The target is the RCK C-terminal domain of the Trk system potassium uptake protein TrkA homolog from Methanocaldococcus jannaschii.

Target sequence (residues unprefixed): LDLAIVGRGEAEILEFIIPEKAKVVNKKIKELGRPQDYLIIAIYDGDELKIPSGDTELKSGDRVLVLVKKDAADAIRKMFLE

Starting antibody Fv (heavy chain H: and light chain L:, each numbered sequentially): VH: QVQLVQSGAEVKKPGASVKVSCKASGYDFRIYFIHWVRQAPGQGLEWMGRILALINFIKYAPRLQDRVTMTRDTSTSTVYMELSSLRSEDTAVYYCARPANKNKYYWGQGTTVTVSS VL: DVVMTQSPLSLPVTLGQPASISCKSSQSLLVSPGNNYLNWFQQRPGQSPRRLIYWGGGQKSGVPDRFSGSGSGTDFTLKISRVEAEDVGVYYCMQEGVVPDTFGQGTRLEIK

Here is the predicted structure of the unmutated complex.
Amino acid sequence: LDLAIVGRGEAEILEFIIPEKAKVVNKKIKELGRPQDYLIIAIYDGDELKIPSGDTELKSGDRVLVLVKKDAADAIRKMFLE
Amino acid sequence: QVQLVQSGAEVKKPGASVKVSCKASGYDFRIYFIHWVRQAPGQGLEWMGRILALINFIKYAPRLQDRVTMTRDTSTSTVYMELSSLRSEDTAVYYCARPANKNKYYWGQGTTVTVSS
Amino acid sequence: DVVMTQSPLSLPVTLGQPASISCKSSQSLLVSPGNNYLNWFQQRPGQSPRRLIYWGGGQKSGVPDRFSGSGSGTDFTLKISRVEAEDVGVYYCMQEGVVPDTFGQGTRLEIK
């Protein structure tokens, strides 16, 4: 994974825990909107790494690391948290 | 087997910096967070921050963020914690630690840093 | 910062008797039913800590059956059903849901 764009301020990495009531709970990654604005880098089920794919379901309590375009960060944060 | 081996004890004067290393072995160093935690003599544990080596993703405790720097060297499977502008209250044992998948939370042996005039 | 408050801070106990340590967080650590971002650690004298309880409940592989965790939200308990001599040490709760991760003050368990 090349993160040079983070070093140039074009992207940032978000980390959050998916809330129980988040709309993305039980959805597959491929079912989420705005696919050009972010990339899920890793999902941790507690301490266990899950390698994300389009078929991976998001669960409440998952800790996710998401690479986002800088100007989309607020929207993507809302997408995963609300 | 998973091991975290830290650099040796340090004695420093106030105002100096210290850089503690933590060499990881027995697992894919890059894909697990490594945390730094310190413990002043007779005191409890204080979380200092964590680093994910694969992508250099770092979070610092806000109270320390102006003085702590975490780095990694993936070629040697080593993370570093550097604390600058040392004060006597920074005297502590410094631990690196790695959460494990539902089994153990692996800890380094600790590095004693003494800050004295 | 999430404040983690342990009680008691000093816990003298007779060998073979149960022990109980309380940990309260300043905000809810509940992630989903049965899952809280809370850990319990044991630190024996002169040693690095070790994890006893992952996510506020159940014991982990390699941890004696006598250790158990319970609680949810803001109130958590570590129980030792029958204290043994090797249980002497300091016990910490820790939350990992909100940066910075924070520890309780520690509970020193001693045999009286």
């Amino acid at each position: 994974l090349d993160l040079a764009i983070v070093g140039r301020g074009e992207a940032e990495i978000l980390e959050f825990i998916i809330p129980e009531k988040a709309k993305v709970v039980n959805k597959k990654i491929k079912e989420l909107g705005r696919p050009q604005d972010y990339l899920i880098i890793a999902i941790y089920d507690g301490d266990e790494l899950k390698i994300p794919s389009g078929d991976t379901e998001l669960k409440s309590g998952d800790r996710v690391l998401v690479l986002v375009k800088k100007d989309a960060a607020d929207a993507i944060r809302k997408m995963f948290l609300e | 087997q998973v091991q975290l081996v830290q650099s040796g004890a340090e004695v420093k004067k106030p105002g100096a910096s210290v850089k503690v290393s933590c060499k990881a072995s027995g697992y894919d160093f890059r894909i697990y967070f490594i945390h730094w935690v310190r413990q002043a003599p007779g005191q409890g544990l204080e979380w200092m921050g964590r680093i994910l080596a694969l992508i250099n993703f770092i979070k610092y405790a806000p109270r320390l963020q102006d003085r702590v720097t975490m780095t990694r060297d993936t070629s040697t499977s080593t993370v570093y914690m550097e604390l600058s502008s040392l004060r006597s209250e920074d005297t502590a044992v410094y631990y690196c630690a790695r959460p494990a998948n539902k089994n153990k939370y692996y800890w380094g042996q600790g590095t004693t840093v003494t800050v004295s005039s | 910062d999430v404040v983690m408050t342990q009680s008691p801070l000093s816990l003298p106990v007779t060998l073979g008797q149960p022990a109980s340590i309380s940990c309260k967080s300043s905000q809810s650590l509940l992630v989903s039913p049965g899952n809280n971002y809370l850990n319990w650690f044991q630190q024996r004298p002169g040693q690095s800590p070790r994890r006893l309880i992952y996510w506020g409940g159940g014991q982990k592989s390699g941890v004696p059956d006598r250790f158990s965790g319970s609680g949810s939200g803001t109130d958590f308990t570590l129980k030792i059903s029958r204290v043994e001599a090797e249980d002497v040490g300091v016990y910490y709760c820790m939350q990992e849901g909100v940066v910075p991760d924070t520890f309780g003050q520690g509970t020193r368990l001693e045999i009286k």

Every structure and outcome here is a computational prediction rather than a measurement.

## Design 1

Q: In the starting design, H:I55 rests against target L3 and I41, while L:Y37 touches I17 and hydrogen-bonds to the G61 backbone. What does H:I55M/L:Y37D do?

A: The modelled interaction gets much weaker, so the start remains the running best. No reliable pose emerges, though aspartate plausibly suits hydrophobic I17 poorly.

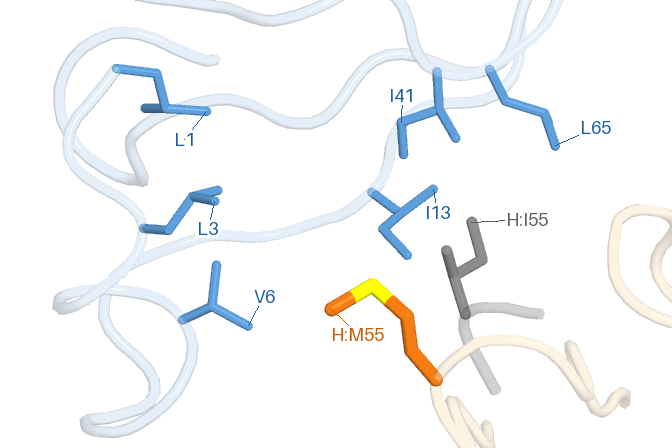
H:I55M near target L3, I13 and I41, with the old side chain gray, the new one orange and target residues blue. Throughout, dashed lines are the polar contacts of just the one model drawn; the text follows the consensus of the predictions, so the two can differ.

## Design 2

Q: H:I31 touches target L49, L:E96 lies near acidic D47, and L:G97 grazes I17. How does H:I31L/L:E96N/L:G97L fare?

A: A much stronger modelled interaction makes this the running best. H:L31 still touches L49, and backbone hydrogen bonds persist from H:L31 to Y44 and L:N96 to R63. L:L97 now packs against I17 and the like-charge pairing with D47 disappears; both may help.

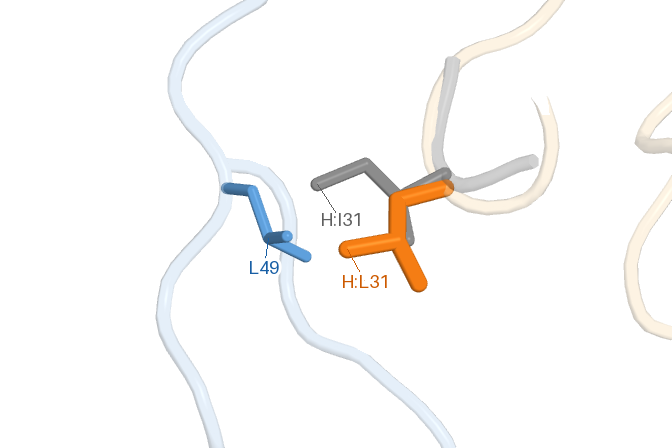
H:I31L beside target L49.

## Design 3

Q: H:L31 contacts Y44 and L49, H:L54 has no steady partner, and L:Y37 meets I17 and G61. What follows from H:L31N/H:L54W/L:Y37E?

A: The modelled interaction weakens. H:N31 keeps the old contacts, and H:W54 only brushes the target. L:E37 reaches I17 but lacks the ring and the G61 contact, a possible cause.

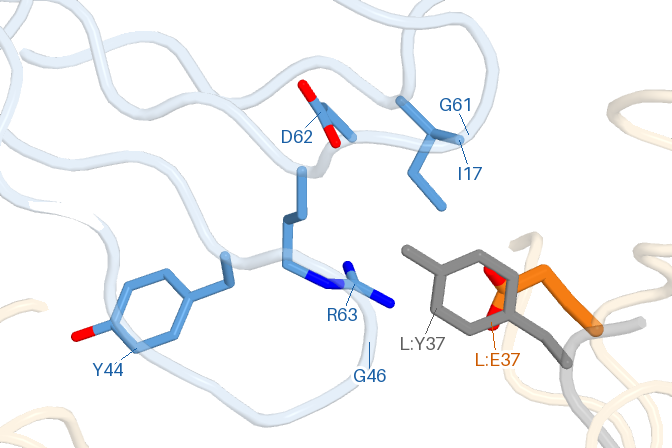
L:Y37E near target I17, G61 and D62.

## Design 4

Q: L:W55 lies against G46, and the L:N96 backbone bonds to R63. What about L:W55S/L:N96E?

A: This weakens the modelled interaction. Serine loses the G46 packing, while glutamate keeps the R63 bond but returns negative charge near D47. Either could contribute.

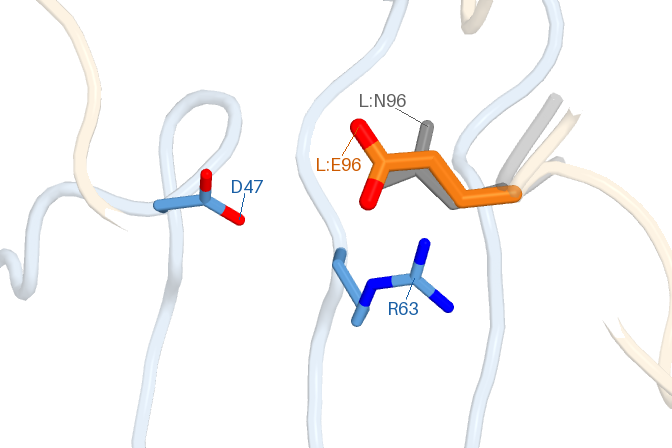
L:N96E with target D47 and R63.

## Design 5

Q: What happens with L:N96E alone, at that same CDR-L3 contact with R63?

A: Again the modelled interaction is weaker. L:E96 only grazes I17 and R63, and neighbouring L:L97 loses its I17 packing. Asparagine therefore probably contributes to the gain in design 2.

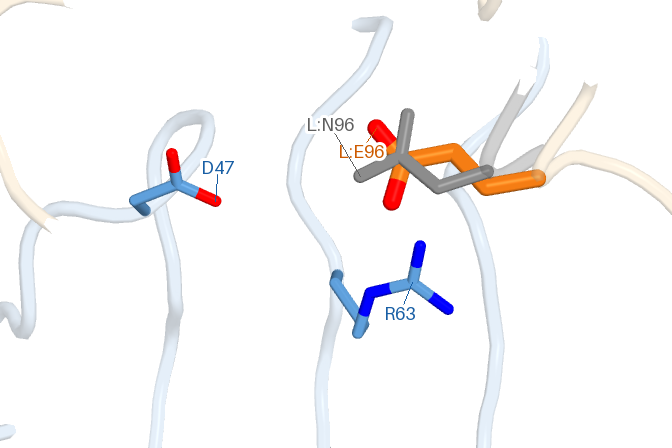
The single edit L:N96E near target D47 and R63.

## Design 6

Q: H:A100 in CDR-H3 skims D47, and L:N35 in CDR-L1 makes no lasting contact. What does H:A100G/L:N35I change?

A: The modelled interaction gets stronger, and both edits enter the running best. H:G100 only brushes G46 and D47, as L:I35 does S60. Nearby, however, L:V31 gains a backbone hydrogen bond with E20, while L:S32 packs against E20 and bonds to S60. The benefit may come from a better-seated CDR-L1.

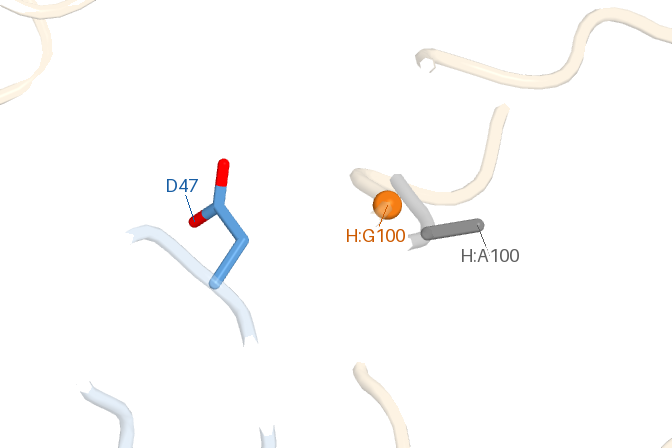
H:A100G beside target D47.

## Design 7

Q: H:G100 skims G46 and D47, L:I35 skims S60, and L:Y37 meets I17 and G61. How does H:G100R/L:I35Q/L:Y37R compare?

A: The result is a weaker modelled interaction. H:R100 and L:Q35 make only glancing contacts. L:R37 keeps the G61 bond but loses I17 and brings positive charge near R63, probably an unfavourable trade.

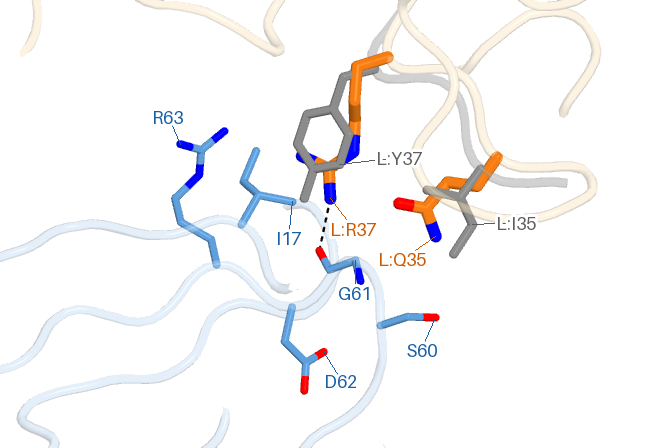
L:I35Q/L:Y37R near target I17, S60, G61 and R63.

## Design 8

Q: H:R50 forms a salt bridge with E15 near R63, and H:P99 rests on D47. What comes of H:R50K/H:P99N?

A: The modelled interaction becomes far weaker, although lysine keeps the bridge and asparagine adds a hydrogen bond to D47. Elsewhere, H:F33 loses Y44, L:W55 loses G46, and the salt bridge from L:R51 to D47 breaks. Arginine's reach or proline's rigidity may hold these contacts in place.

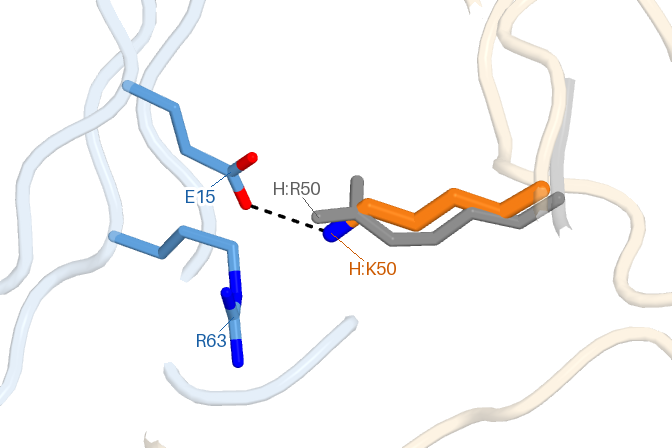
H:R50K with target E15 and R63.

## Design 9

Q: H:F57 covers I13, E15 and L65, while L:N96 bonds to R63. What does H:F57Y/L:N96Y do?

A: It makes the modelled interaction weaker. Both positions keep their contacts, and H:Y57 adds a hydrogen bond to E15. Losses elsewhere, between H:P99 and D47 and between CDR-L1 and E20, may outweigh it.

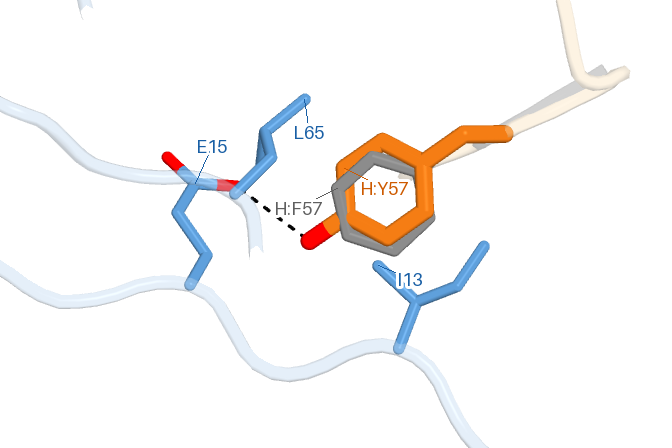
H:F57Y with target I13, E15 and L65.

## Design 10

Q: H:I55 touches target L3, I13 and I41, L:G34 has no steady partner, and L:N96 bonds to R63. What about H:I55V/L:G34D/L:N96D?

A: The modelled interaction is about the same, so the running best stands. Valine retains only I13, L:D34 stays free, and L:D96 sits near D47. New hydrogen bonds from H:N101 to the D45 and G46 backbone may offset the lost packing and added repulsion.

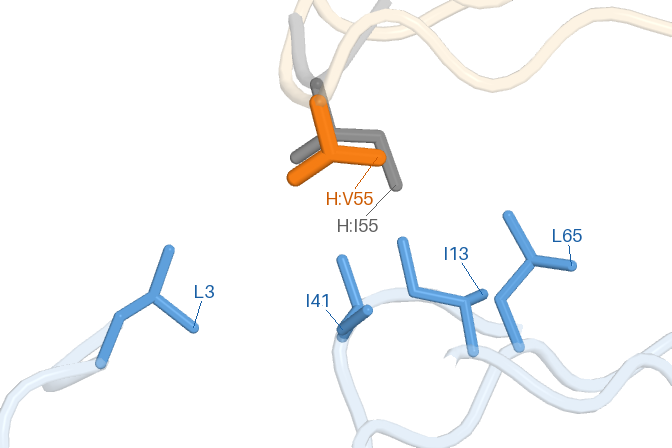
H:I55V near target L3, I13 and I41.

## Design 11

Q: L:L97 packs against I17. How does the bulkier L:L97W fare?

A: The modelled interaction holds level, and leucine stays. Tryptophan meets the same I17, suggesting that extra bulk adds little.

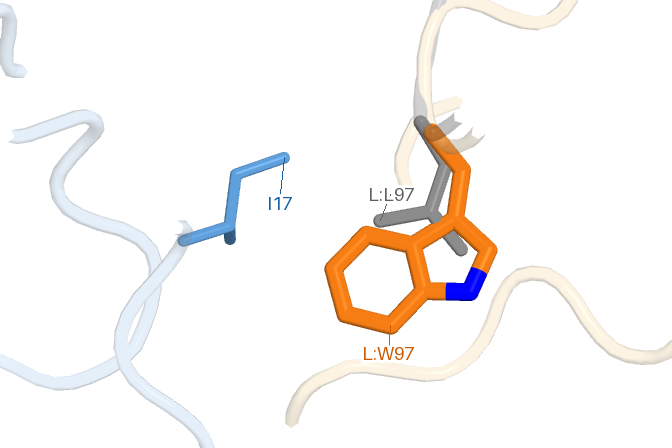
L:L97W beside target I17.

## Design 12

Q: L:V31 touches I17 and shares a backbone hydrogen bond with E20. What follows from L:V31M?

A: The modelled interaction weakens. Methionine keeps I17 but loses the E20 bond, and L:S32 loses its E20 packing and S60 bond. The longer side chain may displace the loop.

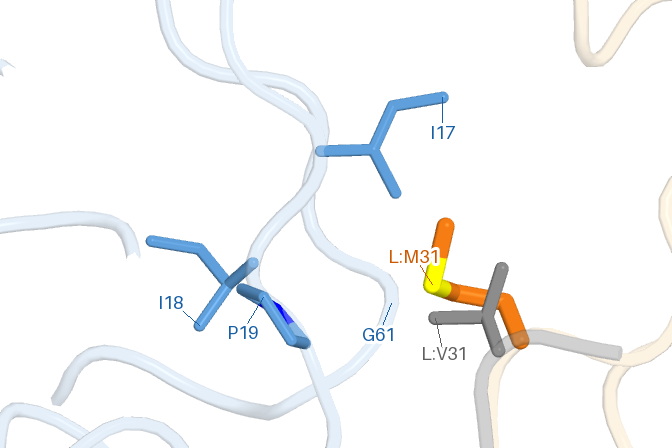
L:V31M near target I17, P19 and G61.

## Design 13

Q: L:P33 leans on E20. What does L:P33D change?

A: There is little change in the modelled interaction, and proline stays. A backbone hydrogen bond to E20 replaces the packing, apparently an even trade.

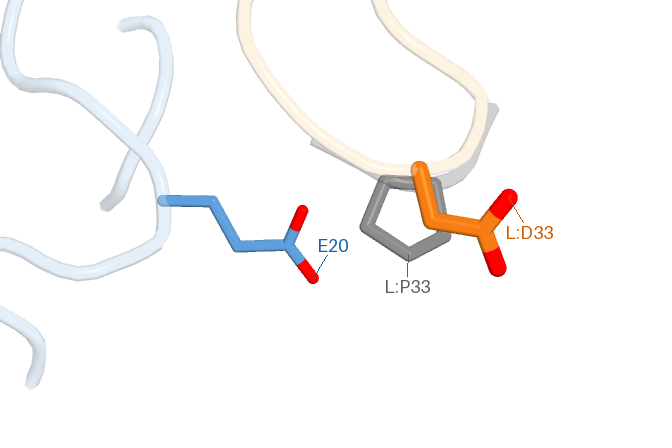
L:P33D beside target E20.

## Design 14

Q: L:S32 contacts E20 and S60, and L:Y37 contacts I17 and G61. How does L:S32Q/L:Y37D compare?

A: The modelled interaction is far weaker, with no trustworthy pose to inspect. Design 1 shares L:Y37D, making it the likelier cause, though it is never tested alone.

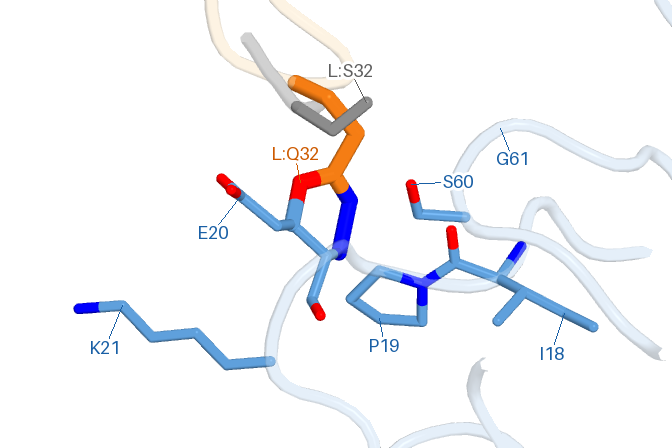
L:S32Q near target E20, S60 and G61.

## Design 15

Q: L:Y37 packs against I17 and hydrogen-bonds to G61. What happens when L:Y37F removes its hydroxyl?

A: The modelled interaction strengthens, giving a new running best. Phenylalanine packs against both I17 and G61, suggesting that the ring matters more here than the hydrogen bond.

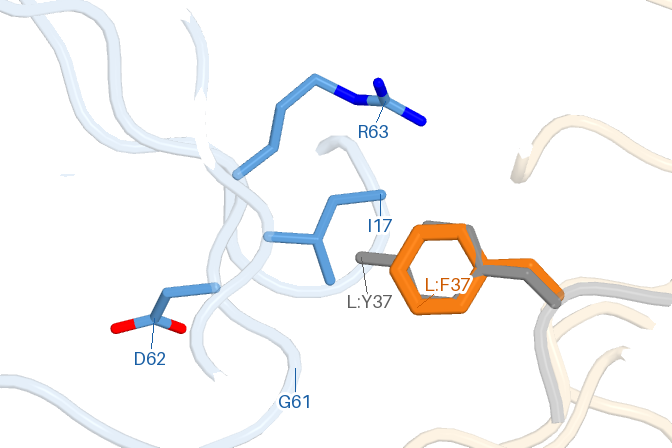
L:Y37F with target I17, G61, D62 and R63.

## Design 16

Q: L:N96 bonds to R63 through its backbone. What does the similarly sized L:N96D do alone?

A: A weaker modelled interaction results. The bond survives, but aspartate places negative charge near D47. Repulsion is a likely cost, perhaps masked by other changes in design 10.

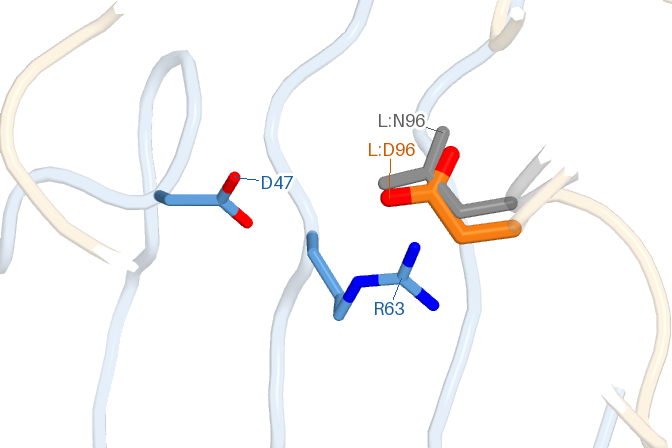
L:N96D with target D47 and R63.

## Design 17

Q: H:I55 touches target L3, I13 and I41, and L:F37 covers I17 and G61. What comes of H:I55W/L:F37I?

A: The modelled interaction gets weaker. Tryptophan keeps the same partners, whereas L:I37 loses G61. This fits a preference for a ring there, although neither edit is isolated.

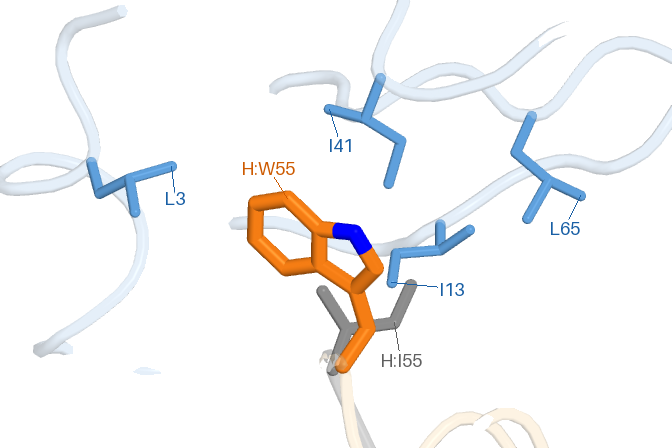
H:I55W near target L3, I13 and I41.

## Design 18

Q: H:L54 grazes target L1 and I41, H:P99 rests on D47, and framework L:Y54 skims G46. How does H:L54G/H:P99K/L:Y54L fare?

A: The modelled interaction weakens sharply. H:G54 and L:L54 make little or no contact. H:K99 forms a salt bridge with D47 but also approaches R63, while H:I55 loses I13 and H:F57 loses E15. As in design 8, removing proline may unsettle the wider interface.

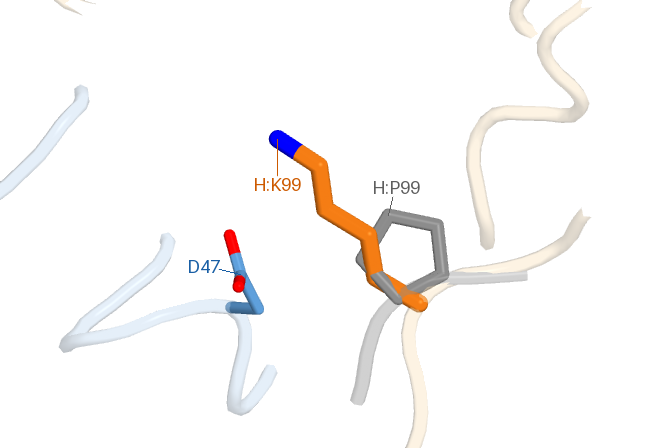
H:P99K beside target D47.

## The overall best

Design 15 ranks highest, carrying H:I31L/H:A100G/L:N35I/L:Y37F/L:E96N/L:G97L. Its interface is confidently predicted, and its modelled interaction is much stronger than the start's.

Final sequence: VH: QVQLVQSGAEVKKPGASVKVSCKASGYDFRLYFIHWVRQAPGQGLEWMGRILALINFIKYAPRLQDRVTMTRDTSTSTVYMELSSLRSEDTAVYYCARPGNKNKYYWGQGTTVTVSS VL: DVVMTQSPLSLPVTLGQPASISCKSSQSLLVSPGINFLNWFQQRPGQSPRRLIYWGGGQKSGVPDRFSGSGSGTDFTLKISRVEAEDVGVYYCMQNLVVPDTFGQGTRLEIK

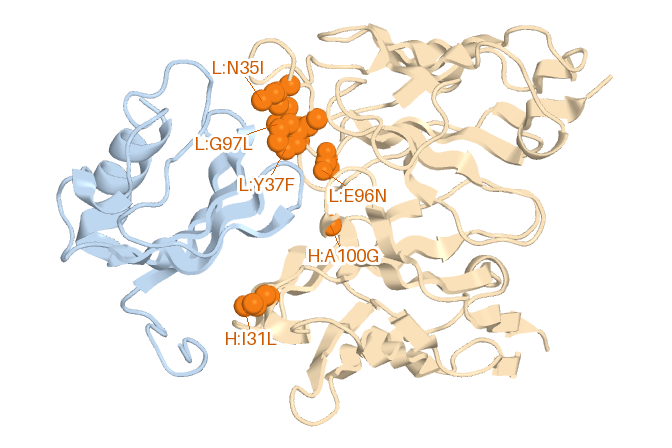
The final complex, with the target pale blue, the binder pale orange and side chains that differ from the start as orange spheres.

## What this target wants

The predictions favor hydrophobic cover for target I17 from L:V31, L:F37 and leucine or tryptophan at L:97, with L:S32 bonding to S60. On the heavy chain, H:F33, H:I55 and H:F57 provide nonpolar packing across target L3, I13, I41, Y44 and L65, while H:L31 and H:Y32 meet L49.

Around the charged residues, they favor salt bridges from H:R50 to E15 and L:R51 to D47, with uncharged H:P99 and L:N96. Target D47 and R63 both lie near these last two positions, so a charge that suits one risks repelling the other.

They disfavor acids at L:96 and methionine at L:31. On the less certain evidence of combined edits, they also argue against charged or non-aromatic residues at L:37, and against giving up H:P99, even for a new bond to D47.